Reading the interface between a minibinder and YvqF

A tyrosine on a loop near the end of the chain marks this site on YvqF, a cell wall-active antibiotic response 4TMS protein from Streptosporangiaceae. Other tyrosines and a pair of glutamates lie on nearby loops and strands. The binder is a helical protein of 87 residues.

The target sequence, possibly one domain of the protein: MVKLQSIGGGLKRSGDWNVPRRLHIESAYGRVRLDLSRAVIRHTQVDIALYLAYGHATIIVPAGASANTDGVQSAWGRVSCKAPGRRRPGELHVQVTGELPYGRLLIRPART

The starting binder: SLMRQFIRLFAKVLDALFAGNKKEAKKQAKKVAKLLSKYLKEEEIEEFLDQIEEAAKAKTKKGIVKKVKKAFHDVWEKYEENKAENN

The predicted pose of the binder on its target:
């Protein structure tokens, strides 16, 4: 498990970075950008626990990947998932959980 | 974790201030001070609480958020600085 924490700074990962099976992200009012489209992923499922009180998070998944956000608790926040929800055999599935009381989360597939 | 509790309290202070409940906002802000008290001086705690009271005077939600972000940023920075100096 890898933890990324920042009160209000940016948390950004892109390019060929190694994505752990479990990723834990905590931010009060920062911006989070996780680009998985070119990442090194040796798992068929990645679990992302996201805690964002206020601010924006974007998760870009590879083409063909699926994502689920049912485990995200949102009061006044906004969750938009533009990746397919159904897991496909052999393809990456991204499971997102956590709390976004005033935060915004966008999950989208990479553009081809 | 300490960061997660801090994040939840940030949201609770905003909840209270958006509802116009200054008393509840101060109550939640005092919980932040208690959470971080191991590495905060009394004057730093007082400054944080004063910043939250000033945020309550803002006329817009955007103004409230700006002031609460500054208060939380400042108190976390002070906590981290003090912690690093004592370890």
């Amino acid at each position: 498990m890898v933890k990324l924490q920042s009160i209000g700074g940016g948390l950004k990962r892109s390019g060929d970075w190694n994505v752990p099976r479990r990723l834990h992200i905590e931010s009060a009012y920062g911006r989070v950008r996780l680009d998985l489209s070119r990442a090194v992923i040796r798992h068929t499922q990645v679990d992302i626990a996201l805690y964002l009180a206020y601010g924006h998070a974007t998760i870009i998944v590879p083409a063909g990947a699926s994502a689920n956000t049912d485990g995200v608790q949102s009061a006044w926040g906004r969750v938009s998932c533009k990746a397919p929800g159904r897991r496909r055999p052999g393809e990456l599935h991204v499971q997102v959980t956590g709390e976004l009381p005033y935060g915004r989360l966008l999950i989208r597939p990479a553009r081809t | 974790s300490l960061m997660r509790q801090f994040i939840r309290l940030f949201a609770k202070v905003l909840d209270a201030l958006f509802a116009g409940n200054k008393k509840e906002a101060k109550k939640q802000a005092k919980k932040v001070a208690k959470l971080l008290s191991k590495y905060l001086k009394e004057e730093e705690i007082e400054e944080f609480l004063d910043q939250i009271e000033e945020a309550a005077k803002a006329k817009t939600k955007k103004g409230i958020v700006k002031k609460v972000k500054k208060a939380f940023h400042d108190v976390w920075e002070k906590y981290e600085e003090n912690k690093a100096e004592n370890n």

All structures and binding effects described here come from computation, and none is measured. The binder meets the target mainly with its first helix, helped by its fourth. Each variant is made from the working design, meaning the best so far, and compared with it. The starting binder is the first working design.

Does F to W at position 10 improve predicted binding? In the binder's first helix, F10 lies against target Y29, A53 and Y54. No, the variant is predicted to bind worse. Tryptophan keeps A53 and Y54 but loses Y29, and binder K69 gives up its backbone hydrogen bond with Y29. New contacts, from binder H73 to Y29 and binder I7 to target Y51, do not compensate. The larger ring probably fits this space poorly.

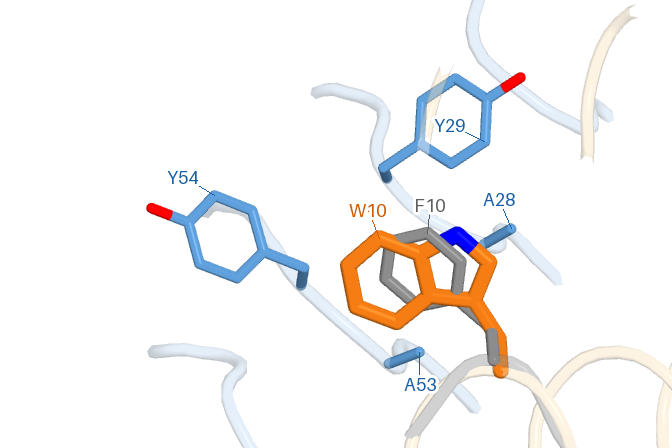
F to W at position 10 near target A28, Y29, A53 and Y54, with the old side chain gray, the new one orange and target residues blue. These views use one predicted model apiece and draw its polar contacts as dashes; a bond that most other predictions lack is treated as absent in the text.

Would D to E at position 15 tighten or loosen the modelled grip? Binder D15, also in the first helix, rests on target Y102 and hydrogen bonds to it. Neither, likely, so D15 stays. The longer glutamate loses the bond and only grazes the ring, which suggests that this bond contributes little.

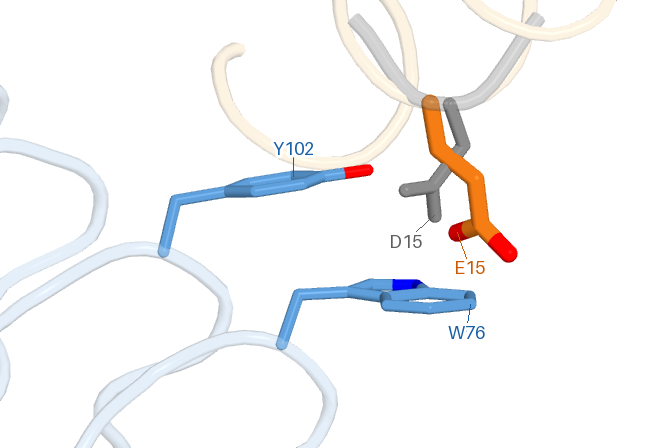
D to E at position 15, with target W76 and Y102.

Would V to W at position 65 make predicted binding weaker or stronger? Binder V65 reaches from the fourth helix to target Y54. Weaker, most likely. The variant has no reliable modelled placement on the target, so its contacts cannot be read. A plausible cause is that tryptophan needs much more room than valine leaves.

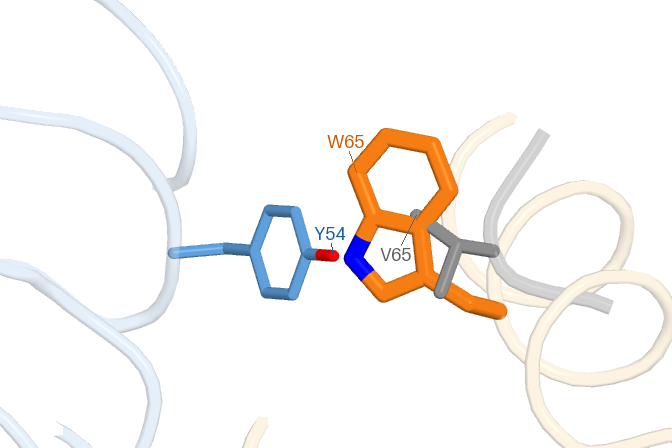
V to W at position 65, beside target Y54.

Does L to R at position 14 help, hurt or make no difference? Binder L14 sits in the first helix against target Y102. It hurts predicted binding badly, and no trustworthy arrangement of the complex emerges. Arginine probably brings charge into a spot that suits a nonpolar side chain, where being shielded from water is costly.

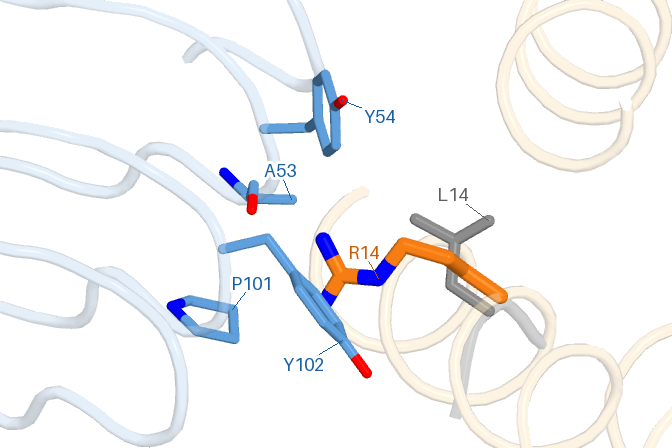
L to R at position 14, with the variant laid onto the earlier design's pose, near target A53, Y54, P101 and Y102.

Is the variant with F to K at position 6 a poorer binder? F6, in the binder's first helix, contacts I7 of the target. Yes, it is predicted to be far poorer. How it would sit on the target is uncertain. Lysine may remove nonpolar packing that supports either the interface or the binder's own fold.

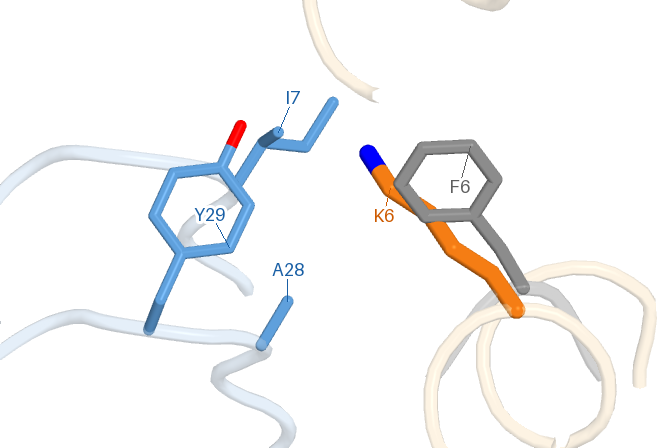
F to K at position 6, with target I7, A28 and Y29.

Does E to D at position 44 make the binder hold on better? Binder E44 belongs to the third helix and has no lasting contact with the target. No, predicted binding stays about the same, and the mutation is set aside. Aspartate also makes no lasting contact and preserves the charge, so the target probably sees little change.

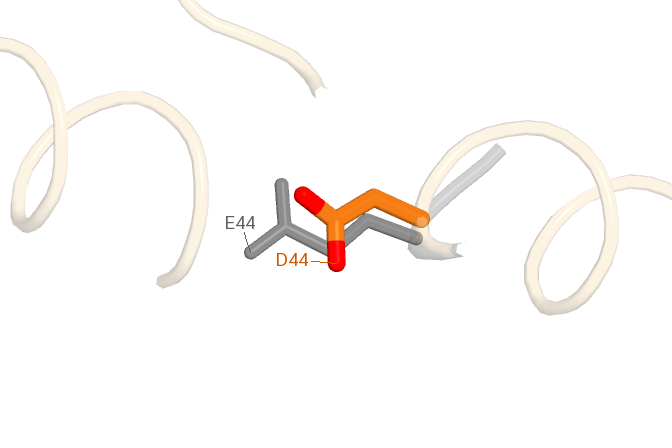
E to D at position 44, with no target residue close enough to draw.

Would R to L at position 4 tighten or loosen the grip? From the first helix, binder R4 hydrogen bonds to target H24, forms a salt bridge with E26 and leans on Y51. The prediction is a tighter grip, and this variant becomes the working design. Leucine retains only the Y51 contact, while binder K69 loses its backbone hydrogen bond with target Y29. The contacts alone do not explain the gain. Perhaps confining a long, charged arginine here costs more than its polar bonds return.

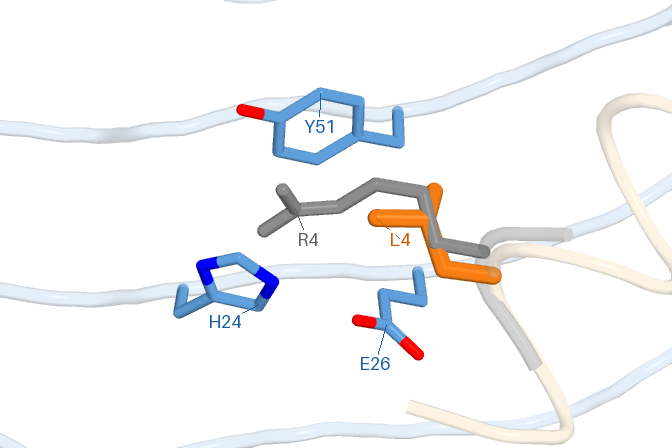
R to L at position 4, with target H24, E26 and Y51.

Would Q to E at position 51 give weaker or stronger binding? Binder Q51, in the third helix, does not consistently touch the target. Probably neither: the predictions are roughly equal, and Q51 remains. Glutamate stays out of steady contact too, so its added charge is presumably too remote to matter.

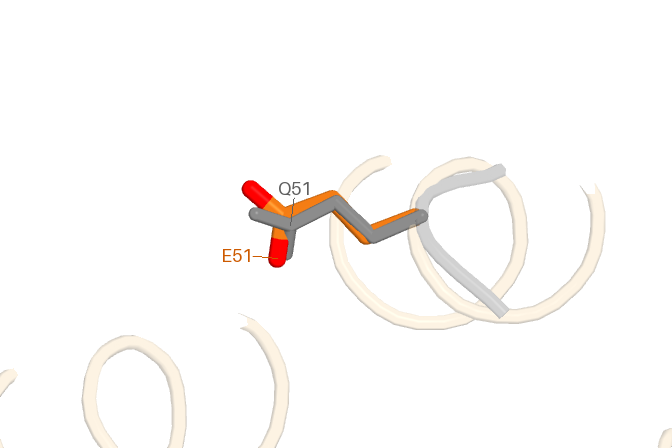
Q to E at position 51, with no target residue near enough to show.

Is H to G at position 73 helpful, harmful or neutral? Binder H73, in the fourth helix, just brushes target Y29. It helps predicted binding, so G73 joins L4 in the working design. Glycine also makes only slight contact, but binder K69 recovers its backbone hydrogen bond with Y29. Although glycine usually destabilizes a helix, removing the histidine ring may let this one settle better against the target's loop.

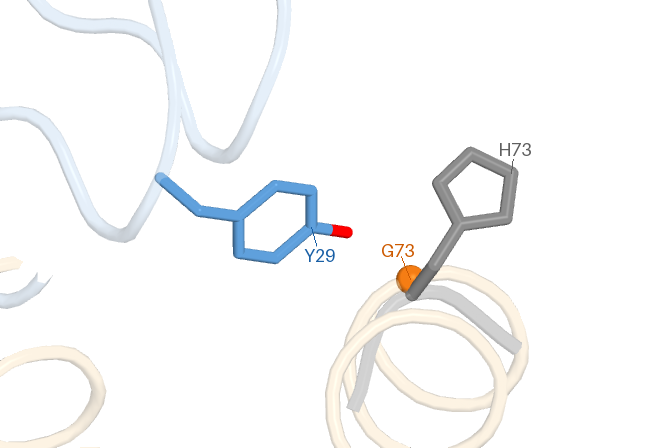
H to G at position 73, beside target Y29.

Does L to A at position 4 make a poorer binder? Binder L4 rests on target Y51. No, the two are predicted to be equivalent, and leucine is retained. Alanine only skims target Q5 and E26, while binder I7 picks up target I7 and Y51. Binder R8 moves its salt bridge from target E99 to E26, and binder S1 loses its hydrogen bond to E26. Since alanine does as well as leucine, the earlier gain probably comes mostly from removing arginine.

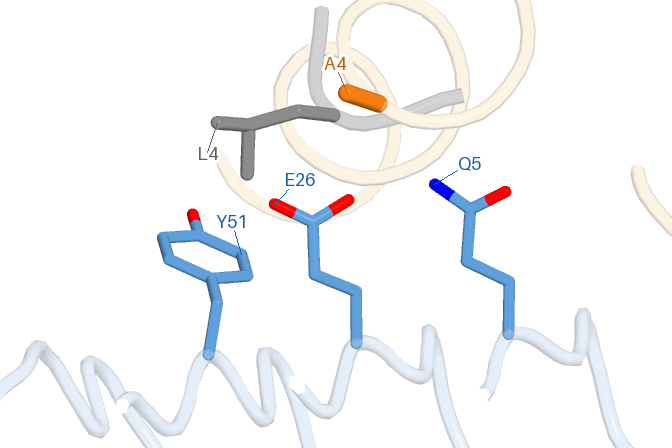
L to A at position 4, with target Q5, E26 and Y51.

Does V to L at position 65 improve binding? Binder V65 still lies against target Y54. No, predicted binding falls. Leucine touches Y54 as well, but binder K69 loses its contact with that ring. Both larger replacements fare worse than valine, which points to limited room beside this tyrosine.

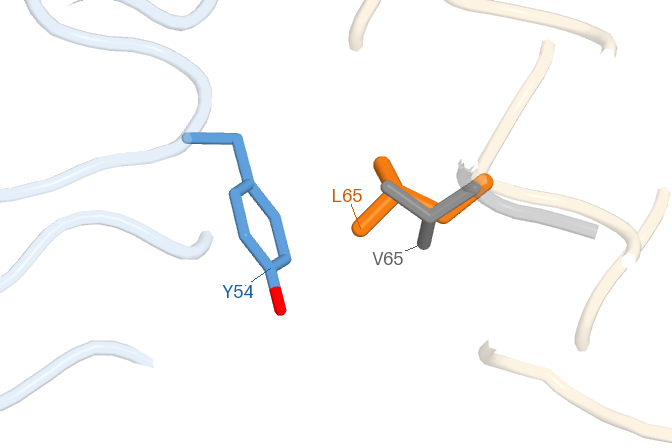
V to L at position 65, beside target Y54.

Would I to N at position 7 tighten or loosen the grip? Binder I7, in the first helix, lies across target E26, S27 and A28. It is predicted to loosen it greatly. Asparagine keeps S27 and A28 and hydrogen bonds to the backbone of target S6, but the E26 contact goes, and binder F10 loses target A53. The new bond apparently cannot repay the loss of nonpolar packing and the cost of taking an amide out of water.

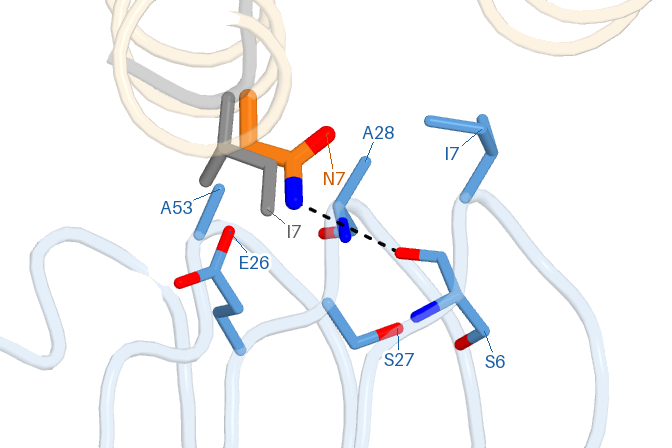
I to N at position 7, with target S6, I7, E26, S27, A28 and A53.

Would F to W at position 18 bind more weakly or more strongly? Binder F18, farther along the first helix, meets target Y102. More weakly, the prediction says. Tryptophan touches both Y102 and target Y54, but binder L14 loses its hold on Y102. The bigger ring seems to gain its extra contact at its neighbor's expense.

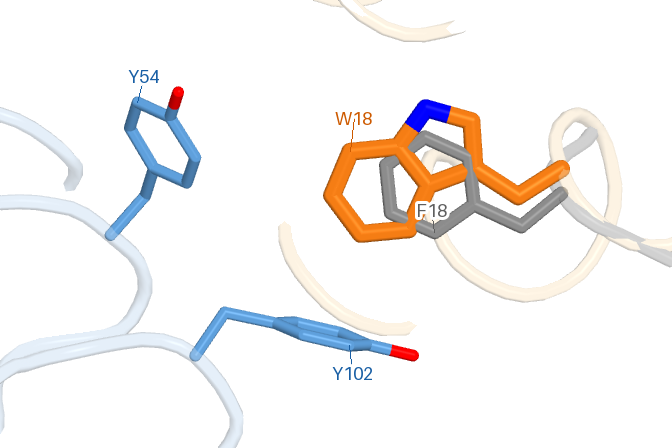
F to W at position 18, with target Y54 and Y102.

Does F to Y at position 10 help, hurt or leave things level? In the working design, binder F10 contacts target A28, Y29 and A53. It hurts, with a large predicted loss. Tyrosine keeps those partners and adds target Y54, so the contacts give no clear explanation. Its hydroxyl may be buried without a partner. Like tryptophan, it is larger and more polar than phenylalanine, and this space appears to tolerate neither.

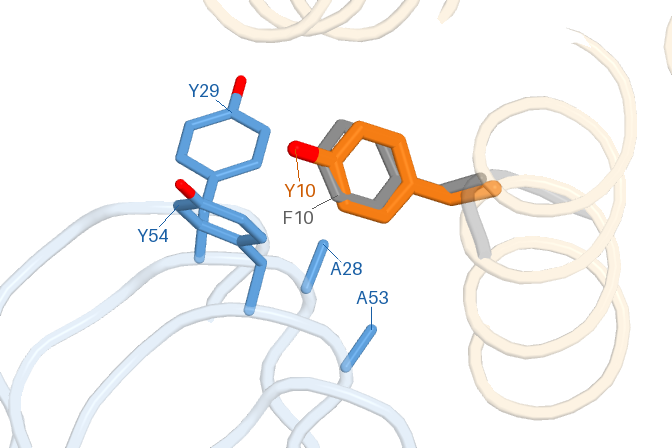
F to Y at position 10, with target A28, Y29, A53 and Y54.

Is the variant with L to R at position 4 a poorer binder? This returns the original residue, now alongside G73, in place of the leucine touching target Y51. Yes, it is predicted to be much poorer. Arginine contacts Y51 and restores the salt bridge with target E26, and binder I7 gains target A53. These contacts look favorable and do not account for the drop, but the result again suggests that arginine itself is a burden here.

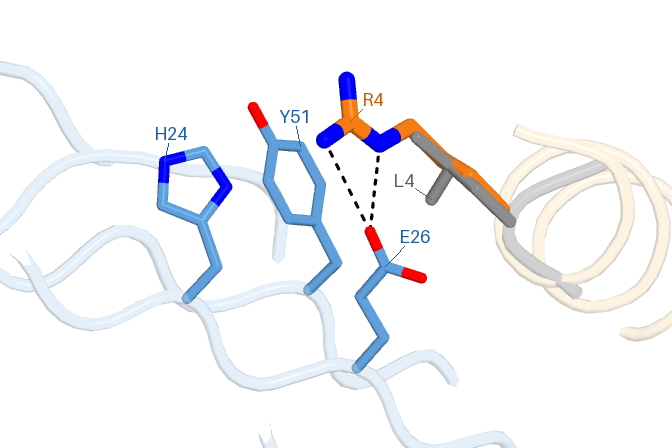
L to R at position 4, with target H24, E26 and Y51.

Does K to L at position 67 raise binding? Binder K67 is in the fourth helix but makes no persistent target contact. No, the prediction hardly moves, and lysine stays. Leucine finds no steady partner on the target either, so its nonpolar surface probably has nothing to add.

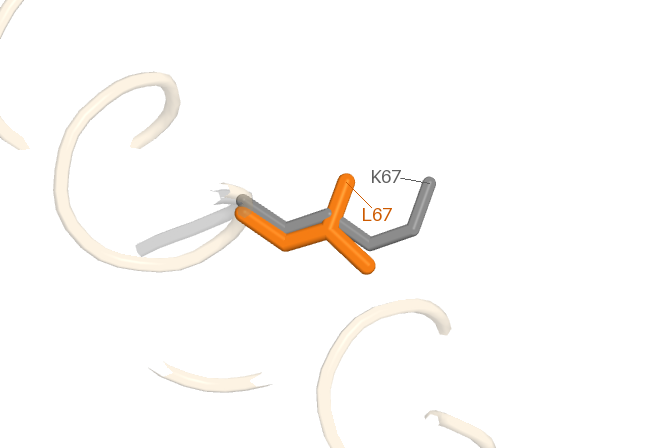
K to L at position 67, with no target residue close enough to draw.

Would L to Q at position 14 tighten or loosen the grip? Binder L14 presses against target Y102. A much looser grip is predicted. Glutamine still touches Y102, but binder D15 no longer packs against it. Elsewhere, binder M3 gains a contact and L4 a backbone hydrogen bond with target E26, and binder I7 reaches target A53. Glutamine is uncharged, so taken with the arginine result, this suggests that polarity in general is unwelcome here.

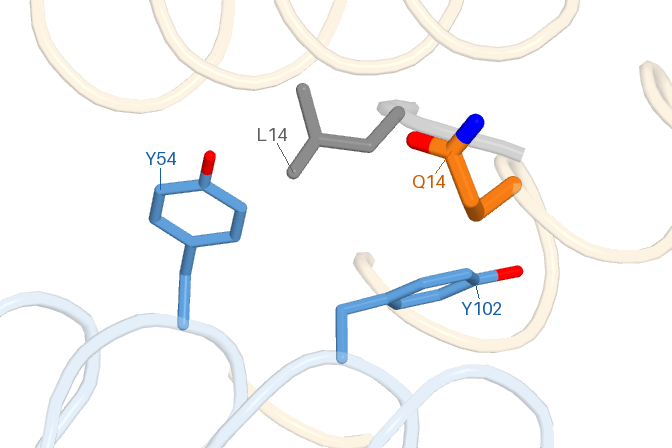
L to Q at position 14, with target Y54 and Y102.

Would F to L at position 6 make binding weaker or stronger? Binder F6 lies against target I7. Stronger, most likely, according to the prediction, and L6 enters the working design. Leucine itself hardly reaches target I7, but the binder's own I7 gains target Y51 and A53. A smaller side chain may let the helix seat better, provided it stays nonpolar, as the lysine variant suggests.

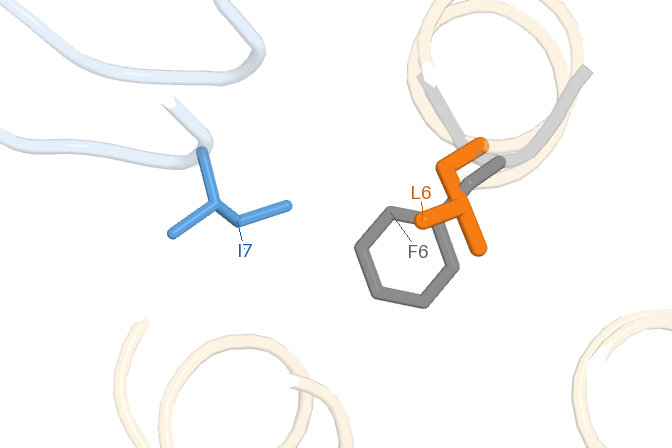
F to L at position 6, beside target I7.

Is M to Q at position 3 helpful, harmful or neutral? Binder M3, near the start of the first helix, covers target Q5, S6 and I7. It is very harmful to predicted binding. Glutamine keeps Q5 and I7 but loses S6. Binder L6 moves closer against target I7, while binder I7 loses target Y51. The two side chains are similar in length, so methionine's nonpolar character is probably what matters.

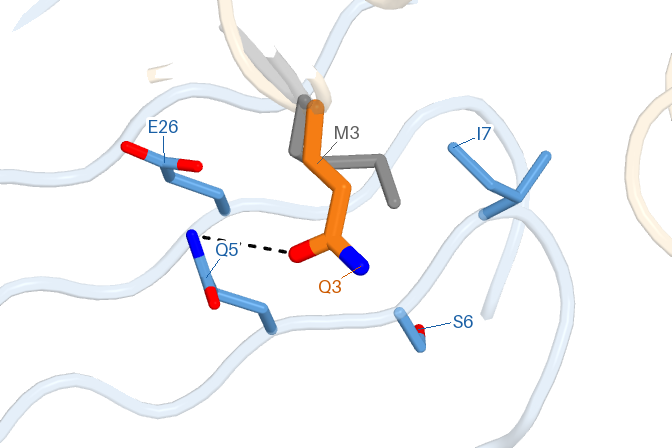
M to Q at position 3, with target Q5, S6, I7 and E26.

The best design overall carries R to L at position 4, F to L at position 6 and H to G at position 73. It is predicted to bind far better than the starting binder, and its interface is modelled with confidence.

Its sequence: SLMLQLIRLFAKVLDALFAGNKKEAKKQAKKVAKLLSKYLKEEEIEEFLDQIEEAAKAKTKKGIVKKVKKAFGDVWEKYEENKAENN

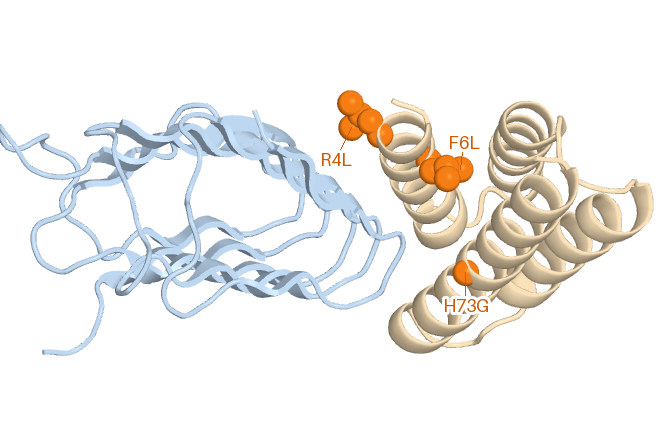
The whole final complex, with the target pale blue, the binder pale orange and the side chains that differ from the start as orange spheres.

For this target, the predictions favor a nonpolar stripe along the binder's first helix. Binder M3 covers target Q5, S6 and I7, and binder I7 spans target E26, S27, A28, Y51 and A53. Binder F10 fits against target A28, Y29 and A53, while binder L14 meets target Y54 and Y102. Polar replacements at any of these positions bring large predicted losses.

The predictions also favor restraint in size: leucine at binder position 6, phenylalanine over tryptophan at 10 and 18, valine at 65, and glycine at 73, near where K69 bonds with target Y29. Position 4 accepts leucine or alanine, and the tested changes at 15, 44, 51 and 67 matter little. What they advise avoiding is arginine at 4 despite its salt bridge, lysine at 6, polar groups within the stripe, and added bulk beside the target's tyrosines.